Client: One residue stands out at this binding site, a tryptophan, the only one in the target. The target is a six-bladed beta-propeller from Strongyloidea, possibly one domain of a longer protein. Target sequence: MDGNYLNSFGGHGQSNGKFNNPWGVAVDELGTIYVADKDNHRVQMFDKNGLFVGKFGSNGHGPGQLHNPLFIAVNNANHQVYVSDSSNHRICVYDVQGAFLFSFGTEGFHGGQFKFPRGVAVDPQGNILVADSGNNRIQVSTFSDVVTAYQVLR
The binder is a 64-residue miniprotein. Starting binder sequence: MRWFTISKSSLKVMKLSKKALYQILKGLPPWRAKLKDLTEEEKEEAIEEFVEFLSKNGIYVKIE

Computed backbone of the complex, before any changes:
């Protein structure tokens, strides 16, 4: 599903169910649909029938805020939603109700740093792949390591 | 295509869907432009090549 389809389905706008250049889509085990609504700097959630059920994120670089979110991955084993907060050079993590949990990454080229991260994938064991697009590399981390890093850098 | 690095020191087995792998590929600039022109069969081949690349770097993907 691409951004043009989502615009046709929900239309363009900032109200619930409308989009501005939507990008990544993910579906969890309950059928909940998460859409990275890039130019509205948020993620919208819909039930399996397409009914709007919630949203999270707002424009900014603080905890739980987003700037040009691009991709979403869901870990059904621990019910966590990973969002590539591309223009803030980090990954933001939320629960399935949209409550912010933690984030990891800062701008840079060292391990644990990103430049414009795009694709993100997570497996049930908590292994995380990030397409660190601005650095032409893939970084692999674990949930345990990124949570520890967040707590230290807080 | 530019070469990519994996910053990982140990072997891993990961369970990922083809959709998840495809989303990673779309985030890599050399692949993003190329993927727009691919047939579904060619996209499958690209995913298989990516999985082989990961395995050569110690990440073994089980497609679920």
């Amino acid at each position: 599903m691409d951004g043009n389809y989502l615009n046709s389905f929900g239309g363009h706008g900032q109200s619930n169910g409308k989009f501005n250049n939507p990008w990544g889509v993910a579906v969890d085990e309950l059928g909940t649909i998460y859409v990275a609504d890039k130019d509205n700097h948020r993620v919208q959630m819909f039930d399996k029938n397409g009914l709007f059920v919630g949203k999270f994120g707002s424009n900014g670089h603080g905890p739980g805020q987003l700037h040009n979110p691009l991709f979403i991955a869901v870990n059904n084993a621990n019910h966590q939603v990973y969002v590539s907060d591309s223009s803030n050079h980090r990954i933001c993590v939320y629960d399935v109700q949209g409550a912010f949990l933690f984030s990891f990454g800062t701008e840079g080229f060292h391990g644990g740093q990103f430049k414009f991260p795009r694709g993100v994938a997570v497996d049930p064991q908590g292994n995380i792949l990030v397409a660190d697009s601005g650095n032409n590399r893939i970084q692999v981390s674990t949930f345990s390591d990124v949570v520890t890093a967040y707590q230290v850098l807080r | 295509m530019r070469w990519f690095t994996i910053s990982k020191s140990s072997l891993k087995v990961m369970k990922l869907s083809k959709k998840a792998l495809y989303q990673i590929l779309k985030g890599l600039p050399p692949w993003r432009a190329k993927l727009k022109d691919l047939t579904e069969e060619e996209k499958e081949e690209a995913i298989e090549e990516f999985v082989e690349f990961l395995s050569k770097n110690g990440i073994y993907v089980k497609i679920e």
What surrounds that tryptophan, and how far can the predictions be trusted?

Consultant: It is W23, on a strand. Near it on the target lie F71, R118, a greasy run from G119 to V122, a second from I128 to A131, and the strand N136 to V140. Acidic D123 and D132 are there too. The binder meets this surface with an N-terminal loop, a short strand and helices. Structures and outcomes alike are computed, not measured: the effect of each sequence change is inferred from how a structure prediction model scores the interface. Whether any design really binds is unknown.

Client: Start with A20Q, in the binder's first helix. What does the substitution do?

Consultant: The modelled interaction stays about the same, so the template is unchanged. A20 only grazes target A121. Q20 rests on A121 and its side chain hydrogen-bonds to the backbone of target V122. The pose also shifts, bringing binder F53 to Y150 and L54 to L129, but placing binder K34 near target R154. That pairing of like charges may offset the gains.

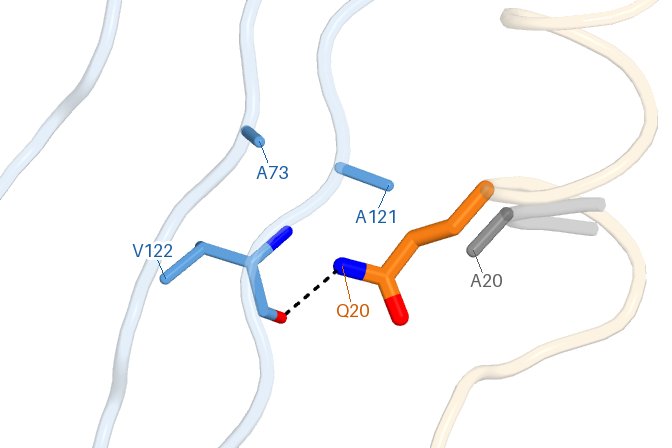
A20Q in close-up, with the old side chain gray, the new one orange and target residues A73, A121 and V122 blue. Here and below, any dashes link polar atoms that lie close in one sampled model; the text counts only contacts that most of the models share.

Client: The next design pairs S7E, in the N-terminal loop, with G27N, late in the first helix. How does it fare?

Consultant: It gets a weaker modelled interaction, and the template stays. S7 lightly touches target I138 and Q139, while the backbone of G27 hydrogen-bonds to target S133. With both substitutions, the model no longer places the binder reliably, so there are no new contacts to read. Asparagine's added bulk where glycine sits close to the target is one possible reason, but the pair can't be separated.

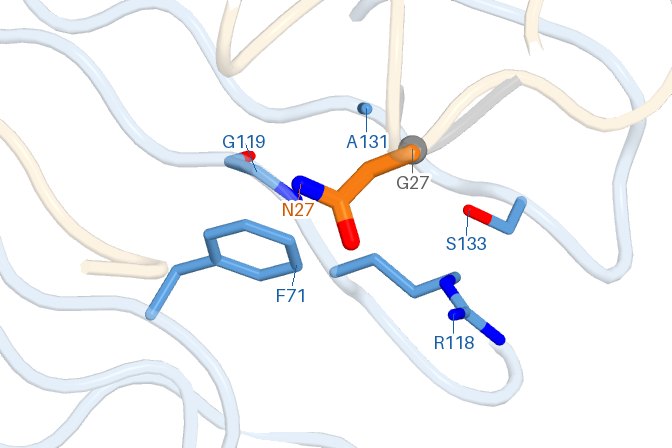
G27N laid onto the earlier design's pose, with target residues F71, R118, G119, A131 and S133.

Client: And R2W, near the start of the same loop?

Consultant: Here the modelled interaction gets stronger, and W2 joins the template. Neither R2 nor W2 holds a steady contact with the target. The gains are further along the loop: binder F4 now rests on target I138, and S7 pairs backbone to backbone with target V140. The contacts don't show how W2 brings this about.

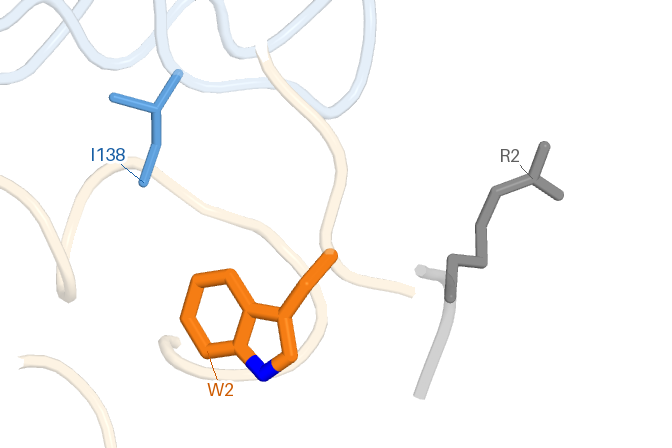
R2W, with the old binder laid onto the new pose and target residue I138.

Client: What about P29D with A33E, both in the second helix?

Consultant: Stronger again in the model, and both are carried forward. The direct contacts explain little. P29 brushes target S133 and N136, D29 brushes only N136, and position 33 reaches nothing steadily before or after. Binder S7, far away in sequence, gains contact with target Q139. Credit can't be divided between the two substitutions.

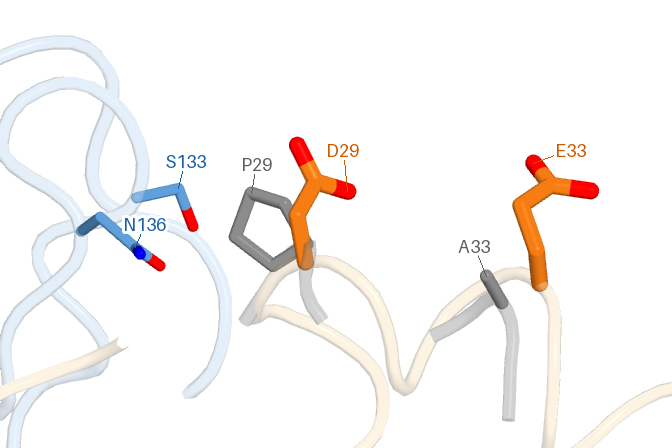
P29D and A33E in close-up, with target residues S133 and N136.

Client: R32H is also in the second helix. Which way does it go?

Consultant: Toward a stronger modelled interaction, so H32 enters the template. R32 lies against target R118, placing two positive charges close together. H32 makes no steady contact, and binder P30 settles on R118 instead, although I24 loses its contact with target V130. Relief from the like-charge clash is a reasonable inference.

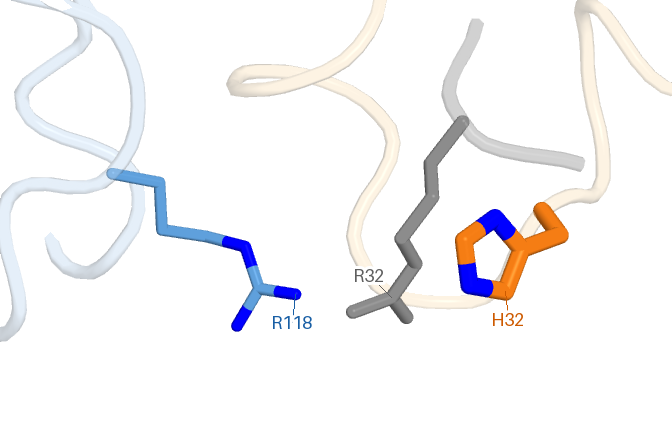
R32H in close-up, with target residue R118.

Client: Now W3Y, back in the N-terminal loop?

Consultant: The modelled interaction becomes much weaker, and W3 stays in the template. W3 makes only slight contact with target N136, whereas the backbone of Y3 hydrogen-bonds to that same residue. On contacts alone this looks like a gain, so they don't explain the large loss.

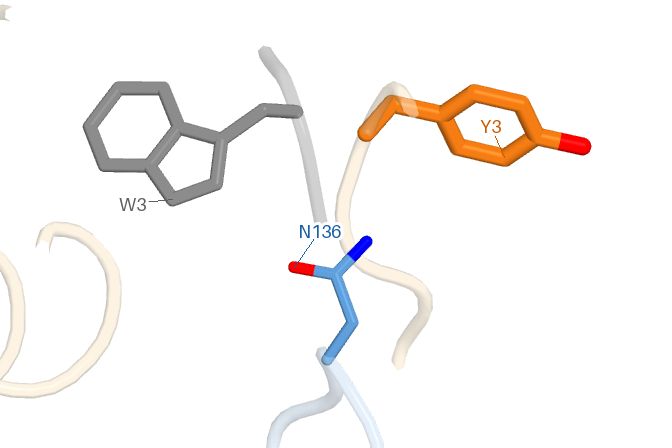
W3Y in close-up, with target residue N136.

Client: Does A20Q behave differently when tried on the current template?

Consultant: No, the modelled interaction is again essentially level, and A20 remains. The slight touch on target A121 gives way to a side-chain hydrogen bond to the backbone of target V122. Glutamine's polar end finds a partner here, but the prediction assigns it no clear benefit.

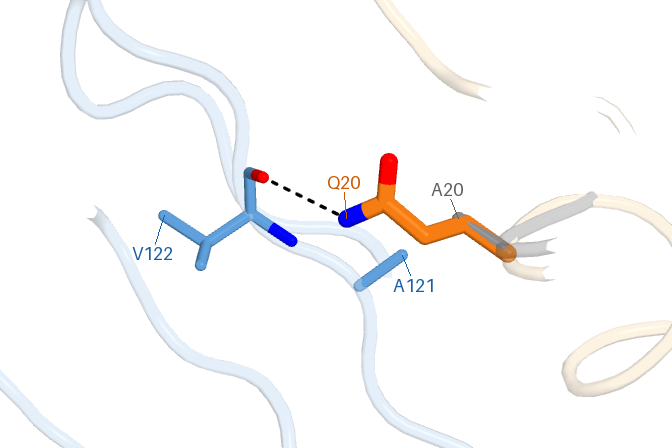
A20Q on the later template, with target residues A121 and V122.

Client: The next design combines L28F, in the loop after the first helix, H32R, and L54F in the third helix. What is the result?

Consultant: A stronger modelled interaction, with all three carried forward together. L28 covers target A131 and I138; F28 keeps both and adds N136 and R137. H32 has no steady contact, but R32 now lies on target W23 rather than against R118. L54 also lacks one, while F54 reaches target L129. Some contacts are lost, including K12 with V140 and P30 with R118. Larger aromatic side chains covering more surface may contribute, but no single substitution can claim the gain.

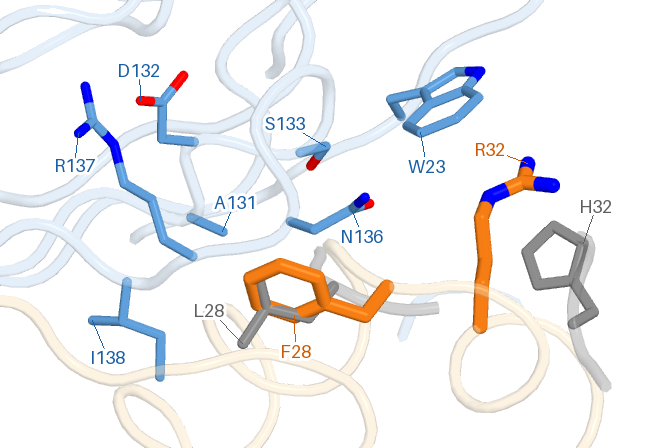
L28F and H32R in close-up, with target residues W23, A131, D132, S133, N136, R137 and I138.

Client: How about I6T in the N-terminal loop together with I24V in the first helix?

Consultant: That design has a much weaker modelled interaction, and the template holds. I6 rests on target I138. I24 sits among target G119, V120, A121, L129 and I138. With both changed, the binder's placement becomes unreliable. Each substitution trims greasy surface, and threonine adds polarity, which plausibly suits this nonpolar patch less well. Which one does the damage is unresolved.

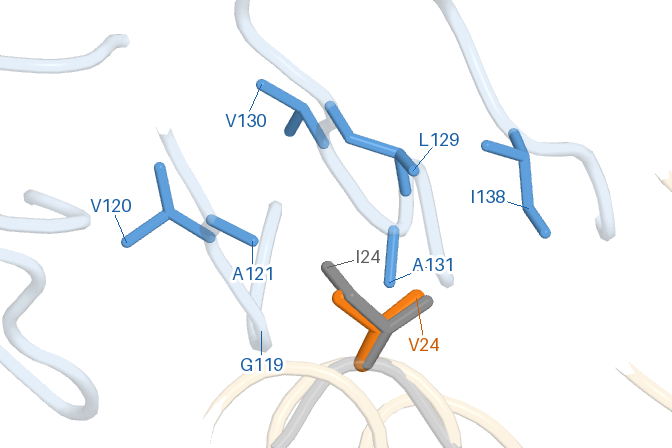
I24V in close-up, with target residues G119, V120, A121, L129, V130, A131 and I138.

Client: And Q23M with I24L, neighbors in the first helix?

Consultant: Much weaker in the model, so neither is kept. Q23 lies on target F71, and its side chain hydrogen-bonds to the backbone of target I72; M23 keeps F71 but loses that bond. L24 keeps G119, V120 and L129, gives up A121 and I138, and picks up V130 and A131. Leucine's different shape may fit this pocket less well, though the two changes are not separated.

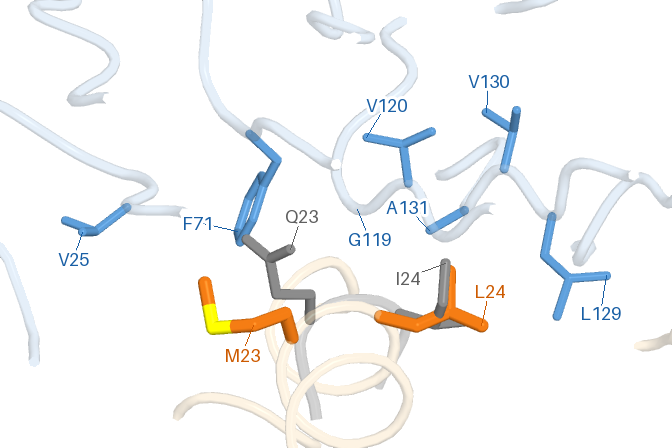
I24L and Q23M in close-up, with target residues V25, F71, G119, V120, L129, V130 and A131.

Client: W3Y returns, this time beside Q23N. What happens?

Consultant: The modelled interaction gets stronger, and both substitutions join the template. Y3 rests on target N136, as W3 does. N23 stays on target F71 but, like M23, lacks the hydrogen bond to I72, so losing that bond need not be costly. The contacts don't explain the gain. W3Y alone did badly on an earlier template, so its effect seems to depend on its surroundings.

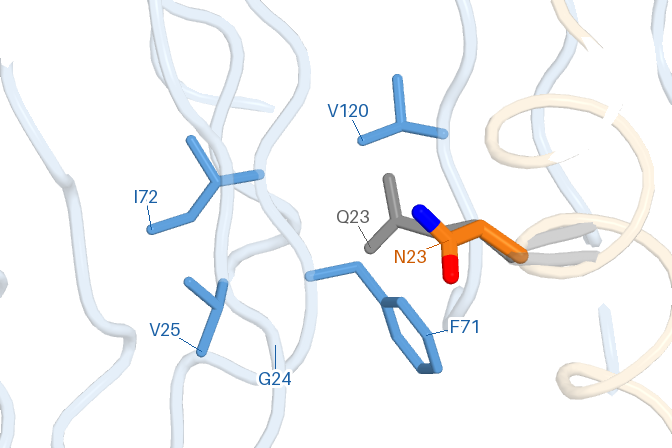
Q23N in close-up, with target residues G24, V25, F71, I72 and V120.

Client: Consider L11D, in the loop before the short strand, with M14E and L16F on that strand.

Consultant: The three together leave a much weaker modelled interaction, and the template stands. L11 covers target N127 and V140, M14 touches D123, N127 and L129, and L16 meets D123. After the changes, the binder has no dependable placement. Adding acids near the target's own acidic D123 invites repulsion, a likely factor, but the design doesn't isolate any of the three.

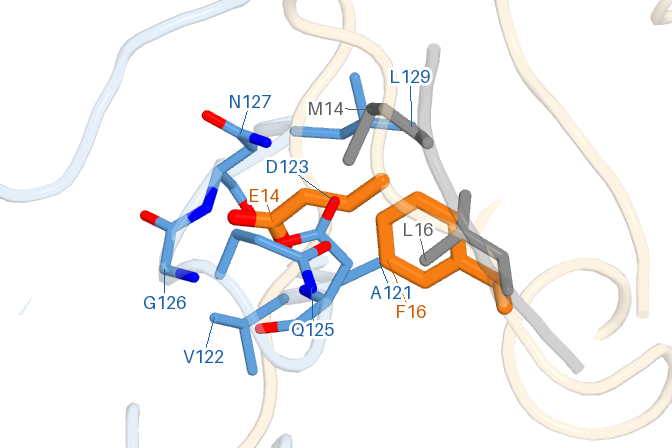
M14E and L16F laid onto the earlier design's pose, with target residues A121, V122, D123, Q125, G126, N127 and L129.

Client: What does F4L do in the N-terminal loop?

Consultant: It makes the modelled interaction much weaker, and F4 stays. F4 rests on target N136 and I138; L4 keeps only N136. Neighbors suffer too: T5 loses its backbone pairing with N136, I6 its contact with I138, and S7 its side-chain bond to the backbone of I138. Leucine is smaller and not aromatic, so it probably covers this strand less well.

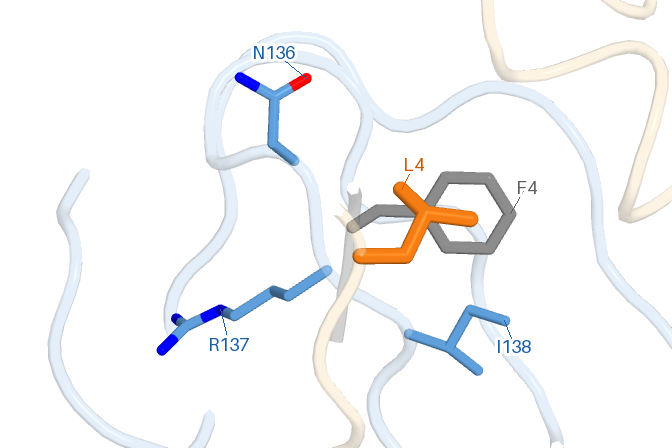
F4L in close-up, with target residues N136, R137 and I138.

Client: And G27K, on its own?

Consultant: The modelled interaction is much weaker, and G27 stays. Its backbone hydrogen bond to target S133 can't be traced in the new design, because the model no longer settles on a placement. Lysine's long side chain probably doesn't fit where glycine lets the helix come close.

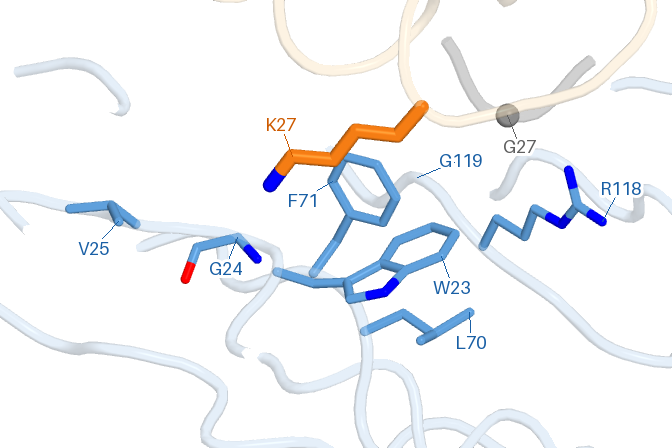
G27K laid onto the earlier design's pose, with target residues W23, G24, V25, L70, F71, R118 and G119.

Client: Next, T5V and I6T, side by side in the N-terminal loop?

Consultant: Much weaker in the model; the template is unchanged. The backbone pairing at position 5 moves from target N136 and I138 to I138 and V140. T6 meets V140 instead of I138, F4 loses N136, and S7 loses its bonds to I138. Swapping greasy isoleucine for polar threonine may loosen the loop's hold, but T5V changes alongside it.

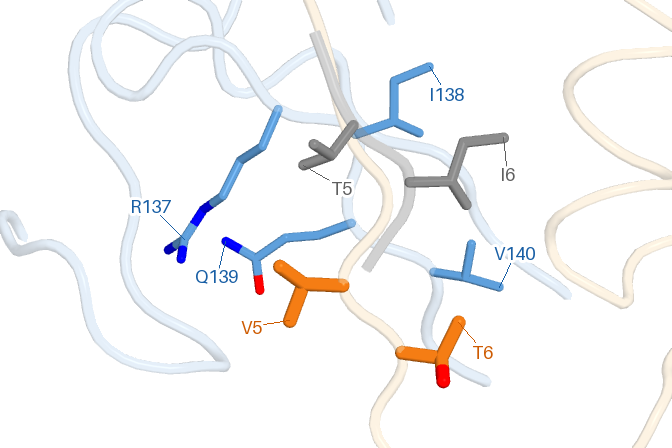
T5V and I6T, with the old binder laid onto the new pose and target residues R137, I138, Q139 and V140.

Client: And F4M with F54R, in the loop and the third helix?

Consultant: This pair also gives a much weaker modelled interaction, so both phenylalanines stay. F4 covers target N136 and I138, and F54 covers L129. Without them, the placement is lost. Both substitutions remove an aromatic ring, and F54R puts a charge where the target is greasy. Either could be responsible.

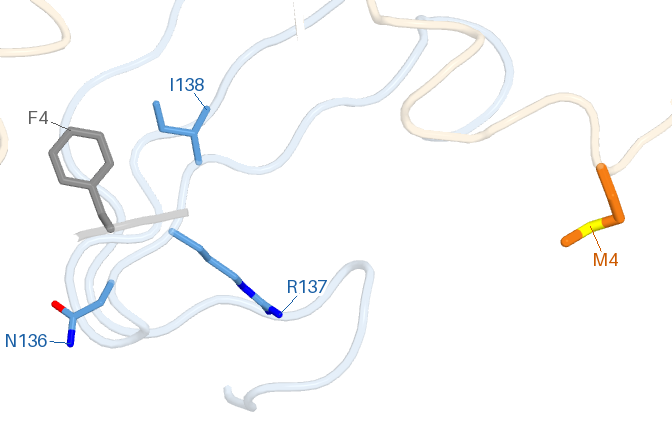
F4M laid onto the earlier design's pose, with target residues N136, R137 and I138.

Client: Which design comes out on top overall?

Consultant: The template that gained W3Y and Q23N. Its modelled interaction is much stronger than the starting design's, and its predicted placement is confident. Final binder sequence: MWYFTISKSSLKVMKLSKKALYNILKGFDPWREKLKDLTEEEKEEAIEEFVEFFSKNGIYVKIE

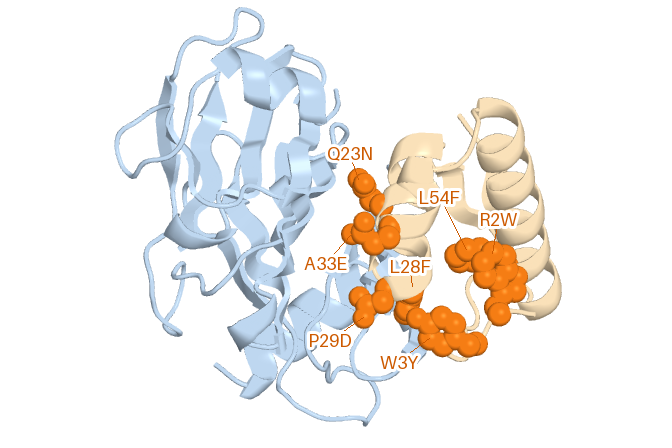
The whole final complex, with the target pale blue, the binder pale orange and the side chains that differ from the start shown as orange spheres.

Client: So what does this target want from a binder?

Consultant: The predictions favor a loop that lies along the target strand N136 to V140. Position 4 wants phenylalanine: leucine alone does badly, and methionine fails in company. Positions 5 to 7 supply backbone pairing, with isoleucine at 6 on I138; threonine there does badly twice, each time beside another change. Position 3 accepts tyrosine or tryptophan, depending on the surroundings.

In the first helix, keep isoleucine at 24 for the greasy patch around V120 and L129, though its replacements were never tested alone. Keep glycine at 27, beside S133. Position 23 can be glutamine or asparagine on F71, and position 20 tolerates alanine or glutamine.

Phenylalanine at 28 and 54 adds greasy cover over A131, I138 and L129, with the credit shared. Positions 11, 14 and 16 are best left greasy, and acids near D123 look risky.

Around R118, avoid an opposing positive charge. In the final model, binder D29 forms a salt bridge with R118, while R32 lies on W23. Arginine at 32 therefore seems to suit this site when it rests on the tryptophan rather than crowding the target's arginine.